Mutating a nanobody against 5-carboxymethyl-2-hydroxymuconate Delta-isomerase

The surface covered by this nanobody was a mostly helical patch on a gammaproteobacterial 5-carboxymethyl-2-hydroxymuconate Delta-isomerase, where methionine and leucine side chains lay among polar ones, next to a lysine in a loop. All structures and binding effects described here were computed, not measured.

Target: MPHCIVEYSANLNGQALVDLVHQGALASELFQAQGSDIKVRAIPYSEFKTGSVDISFIHVTMRILSGRNDEQKTMLTQRVLMQLQTLIKVDCSLSVEVVDIDRETYSKVVV

Starting nanobody: QVQLAESGGGLVQAGGSLRLSCAASGRTDSLIGMGWFRQAPGKERDFVAGIDLKWEGLYYADSVKGRFTITRDNYKNTLYLQMDSLKPEDTAVYYCKGLERVGGPHEFWAVWGQGTLVTVSS

Numbering is sequential along each chain, not an antibody scheme. Initially, the binder's framework residues E44 and D46 formed salt bridges with target K89, and F47 rested against target T86, while CDR2 and CDR3 covered the helical surface. Each variant was built on the best design so far.

The first variant was D52I+Y59G+F108L. In CDR2, D52 had grazed target R79 and M82, and Y59 had lain against target M82 and Q83. In CDR3, F108 had contacted target L81. The predicted result was a looser binder than the starting design. No reliable pose emerged, so the loss of aromatic packing was only a possible explanation.

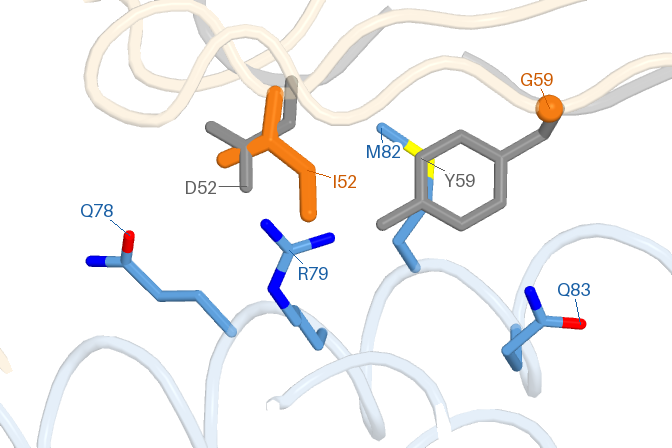
D52I and Y59G near target Q78, R79, M82 and Q83, with old side chains gray, new ones orange and target residues blue. Here and below, any dashes link polar atoms that lie close in one sampled model; only those that persist from model to model count as bonds in the text.

K54D reversed the charge of a CDR2 residue that had no lasting target contact. It was predicted to favor binding and was carried forward. D54 packed against target Q78 and hydrogen-bonded to it, and binder D52 gained a bond to the same glutamine. Binder W55 added contact with target E71 and a backbone hydrogen bond to target R79. The short carboxylate probably suited the glutamine's amide, which can donate hydrogen bonds.

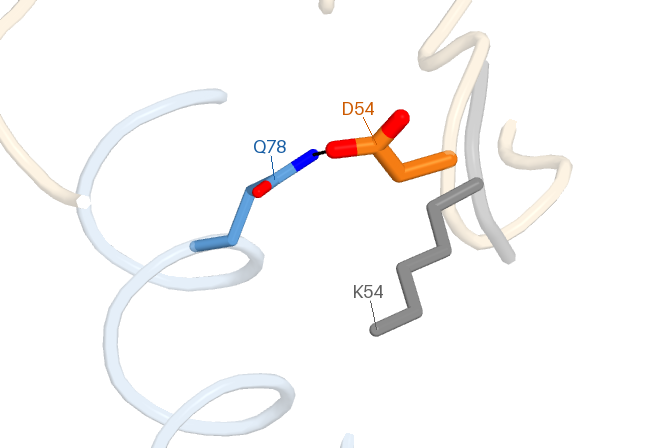
K54D shown with target Q78.

D54G removed the side chain bonded to target Q78. Predicted binding worsened sharply. Glycine made no stable contact, and binder D52 also lost its bond to Q78, although binder K97 gained one to the backbone of target Q85. Losing an acceptor and loosening the loop may both have contributed.

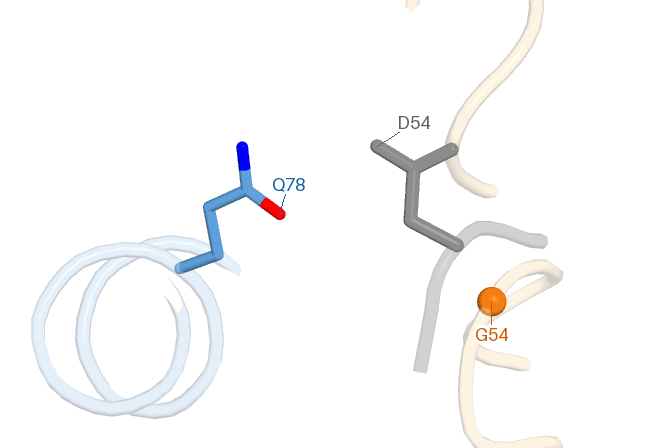
D54G shown with target Q78.

G33I+K97L changed a CDR1 glycine that had brushed target M82 and a CDR3 lysine that had hydrogen-bonded to target Q85. Modelled with the target, this variant appeared to be a much weaker binder. It could not be placed confidently, leaving crowding at position 33 and loss of the lysine's bond as guesses.

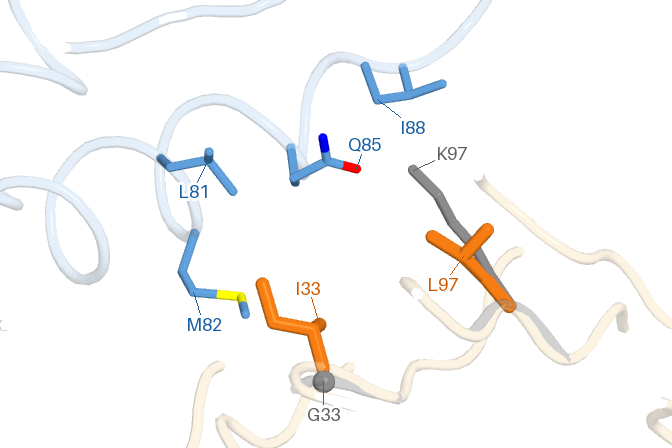
G33I+K97L laid onto the earlier design's pose, with target L81, M82, Q85 and I88.

W55F+G57Y altered CDR2, where W55 had contacted target E71, M75 and Q78 and made its backbone bond to target R79, which G57 only skimmed. The variant was predicted to be on par with the best design so far and was not kept. F55 lay against target T74, M75 and Q78, and Y57 against target A27 and R79. Target K89 gained contacts with binder F37, R45 and W112 but lost its salt bridge to D46, so gains and losses may have cancelled.

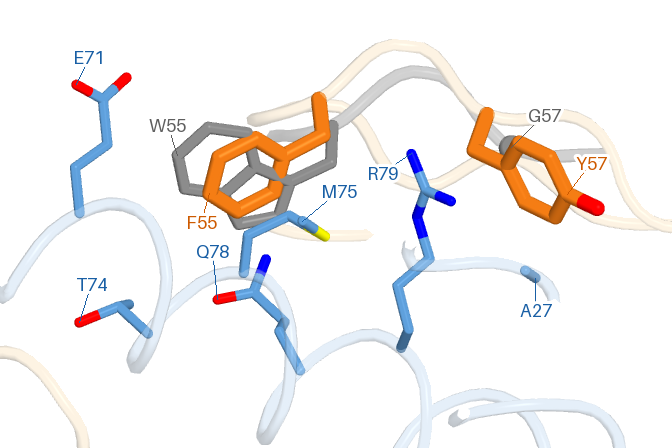
W55F+G57Y with target A27, E71, T74, M75, Q78 and R79.

D54T put threonine in place of the aspartate bonded to target Q78. This was computed to be unfavorable for binding. T54 hardly reached Q78, and the contacts that binder D52 and W55 had gained with K54D disappeared. Aspartate had now outperformed lysine, glycine and threonine, suggesting that its carboxylate both engaged Q78 and positioned its neighbors.

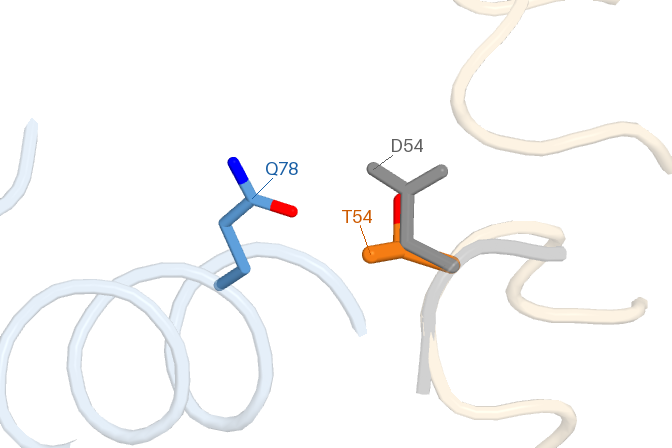
D54T shown with target Q78.

In D52Y+Y59V, the old aspartate had bonded to target Q78 and packed against it and M82, while the tyrosine had covered target M82 and Q83. Modelled binding deteriorated greatly. There was no trustworthy pose, though a bulky ring at 52 and a short side chain at 59 could each have spoiled the fit.

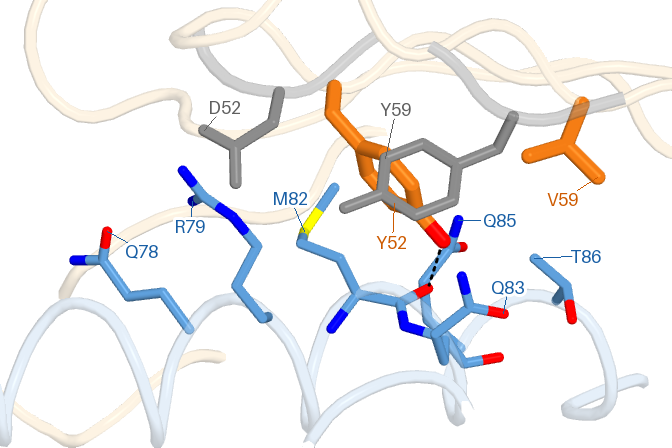
D52Y+Y59V with target Q78, R79, M82, Q83, Q85 and T86.

G57N+H106L replaced two residues with only glancing contacts, G57 with target R79 and CDR3's H106 with target T74. In the modelled complex, the variant seemed a weaker binder. N57 hydrogen-bonded to target R79, but binder W55 lost its backbone bond there, and L106 merely brushed target T77, L94, S95 and V96. With further contacts gained elsewhere, the interface did not readily explain the decline.

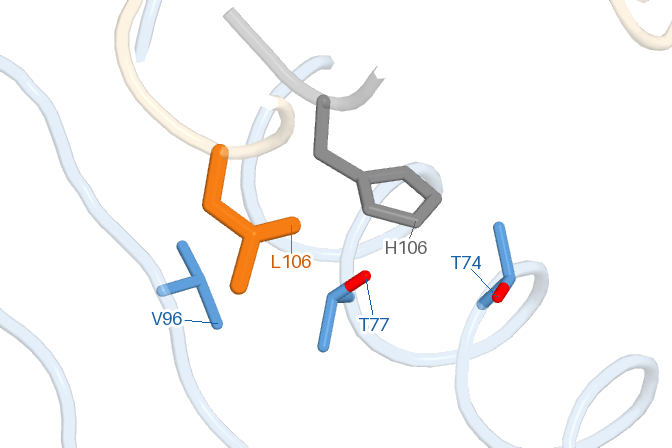
H106L with target T74, T77 and V96.

G57Y+G104R+H106R revisited those two lightly touching positions and changed CDR3's G104, which had no steady contact. The binder was predicted to be tighter and became the best design so far. Y57 leaned on target R79, and R106 packed against target T74 while hydrogen-bonding to Q78. R104 found no regular partner, and binder D54 and W55 gave up some contacts. Arginine's reach and hydrogen-bond donors plausibly helped at 106, but no mutation was tested alone.

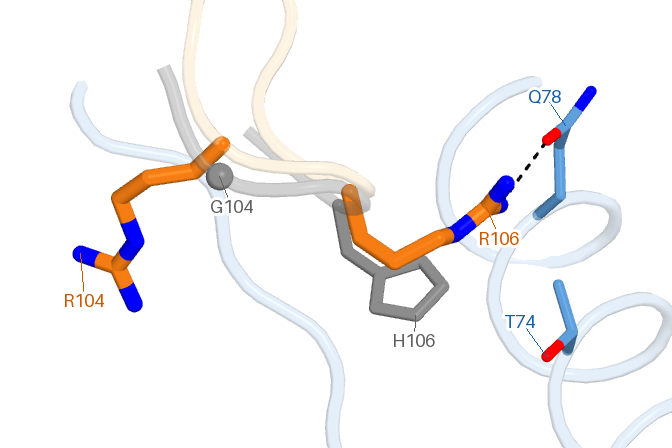
H106R and G104R with target T74 and Q78.

G33M+R106Y+F108Q changed the glycine beside target M82, the arginine on target T74 and Q78, and the phenylalanine on target L81. The combination was predicted to be strongly unfavorable, and no dependable pose was found. Both variants that enlarged G33 had now fared this way, hinting at limited room, although both also replaced contacting residues.

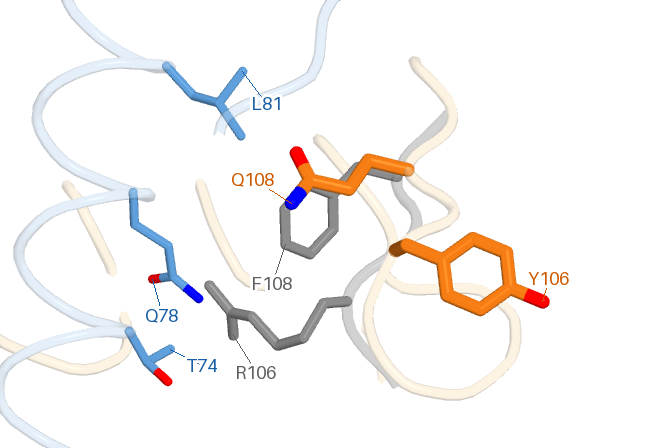
F108Q and R106Y with target T74, Q78 and L81.

R106M+F108I put aliphatic side chains at the positions touching target T74, Q78 and L81. Computed binding worsened. I108 still contacted L81, but M106 made no sustained contact, and binder E44 stopped packing against target K89. Methionine's inability to replace the arginine's hydrogen bond was one likely factor, and the smaller side chain at 108 another.

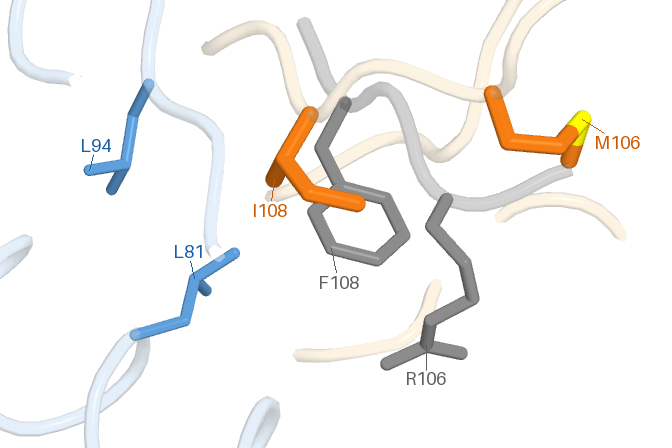
R106M+F108I with target L81 and L94, the old binder laid onto the new pose.

E56D+A110P changed a CDR2 and a CDR3 residue, neither in steady contact with the target. The modelled variant appeared to bind more strongly, and both mutations were kept. Neither new residue engaged the target. However, binder I32 and D52 now packed against target Q78, D52 left target M82, and Y57 reached target A27. Any benefit was probably indirect, perhaps from proline restricting CDR3 or the shorter acid adjusting CDR2.

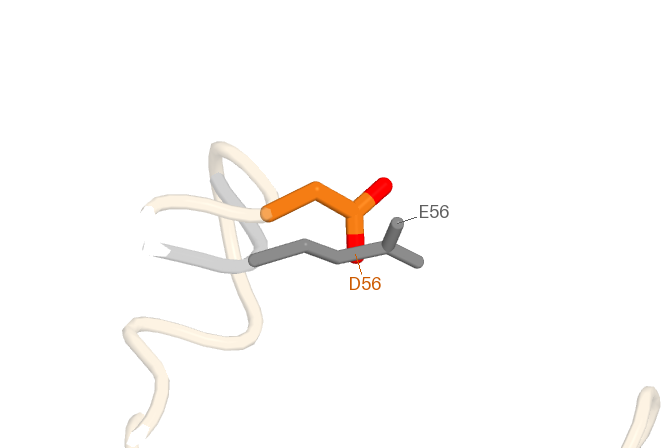
E56D, with no target residue close enough to be drawn.

D52H+R106H+F108L replaced two hydrogen-bond partners of target Q78 and the ring on target L81. The prediction was a far looser binder than the best design so far. H52 retained the bond to Q78 and L108 still met L81, but H106 had no stable contact and binder D54 lost its bond. A thinner network around Q78 may have been responsible.

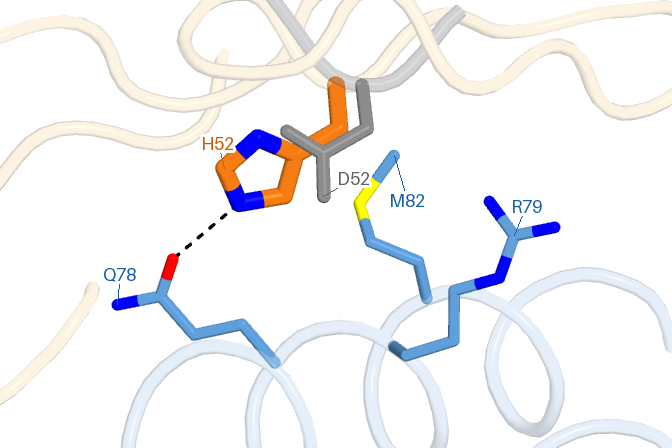
D52H with target Q78, R79 and M82.

D52N+Y57D+R106N changed the same two partners of target Q78, plus the tyrosine lying on target A27 and R79. It was computed to be highly unfavorable. D57 formed a salt bridge with R79 and N106 bonded to Q78, but N52 shifted to target M82, and binder I32 and D54 lost their Q78 contacts. The new charge pair apparently could not offset the lost bonds and packing.

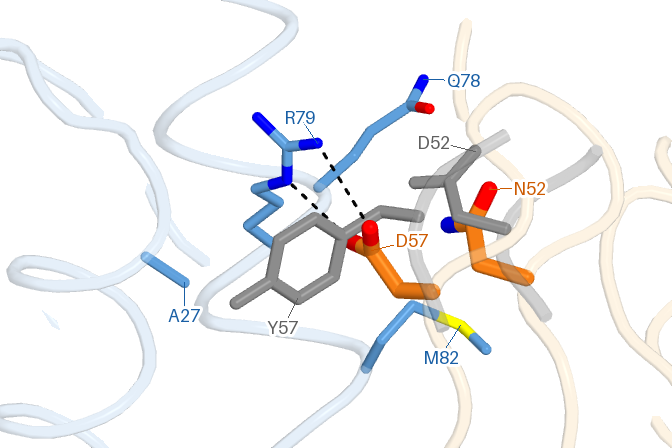
D52N and Y57D with target A27, Q78, R79 and M82.

Y57F+Y59H+R106S altered the tyrosine on target A27 and R79, the tyrosine on target M82 and Q83, and the arginine on target T74 and Q78. Predicted binding fell steeply. F57 exchanged A27 for target M75, H59 bonded to Q83 but left M82, and S106 had no lasting contact. Serine was presumably too short, and reduced aromatic coverage may have added to the cost.

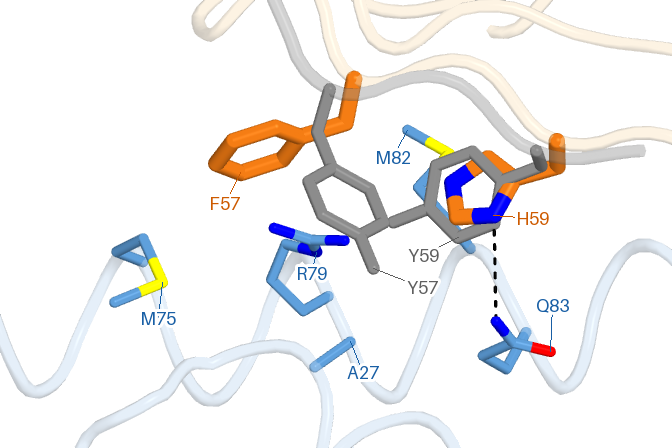
Y57F and Y59H with target A27, M75, R79, M82 and Q83.

In D52E+Y59I+L99P, the old residues had contacted target Q78, target M82 and Q83, and, from CDR3, target Q85, respectively. The modelled complex suggested a weaker binder. E52 formed a salt bridge with target R79, but neither it nor binder D54 hydrogen-bonded to Q78. I59 kept only M82, and P99 lost Q85. The longer acid may have disturbed the Q78 network while the other mutations reduced packing.

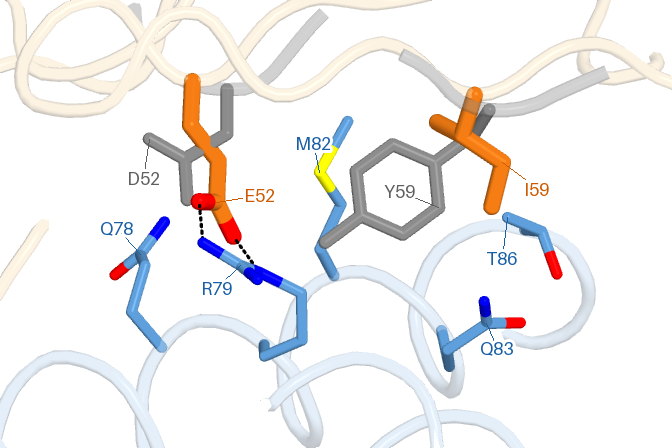
D52E and Y59I with target Q78, R79, M82, Q83 and T86.

L99Q+R106S replaced the leucine against target Q85 and the arginine against target T74 and Q78. This binder was expected to be looser than the best design so far. Q99 hydrogen-bonded to Q85, but S106 made no steady contact, binder D52 lost its bond to Q78, and D46 lost its salt bridge to target K89. The new polar contact probably did not repay those losses.

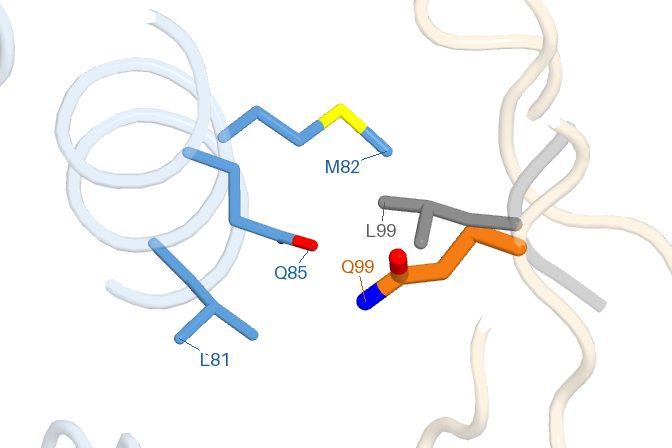
L99Q with target L81, M82 and Q85.

The best design overall was K54D+E56D+G57Y+G104R+H106R+A110P, which had a confidently modelled interface and was predicted to bind far better than the starting nanobody.

Final sequence: QVQLAESGGGLVQAGGSLRLSCAASGRTDSLIGMGWFRQAPGKERDFVAGIDLDWDYLYYADSVKGRFTITRDNYKNTLYLQMDSLKPEDTAVYYCKGLERVGRPREFWPVWGQGTLVTVSS

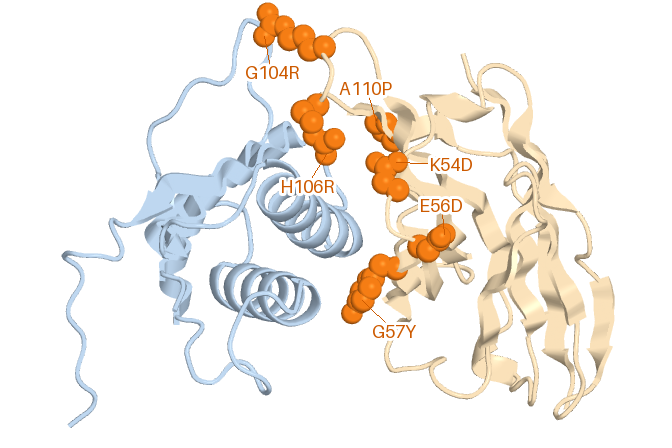
The whole final complex, with the target pale blue, the binder pale orange and side chains that differ from the start as orange spheres.

For this target, the predictions favored surrounding Q78 with hydrogen-bond partners: short acids at binder positions 52 and 54 and a long donor, arginine, at 106. Only the preference at 54 was isolated by single mutations. They also favored aromatic cover along the helical surface, with binder W55 on target T74, M75 and Q78, Y57 on target A27 and R79, Y59 on target M82 and Q83, and F108 on target L81. Binder K97 and L99 held target Q85, while framework F37 and F47 met target T86, and D46 and a backbone bond from R45 secured target K89.

The predictions disfavored combinations that enlarged binder G33, shrank Y59 or F108, or replaced D52 or R106. New salt bridges to target R79 did not rescue variants that lost hydrogen bonds to target Q78, so the modelling supported preserving that network and the packing around it before adding contacts elsewhere.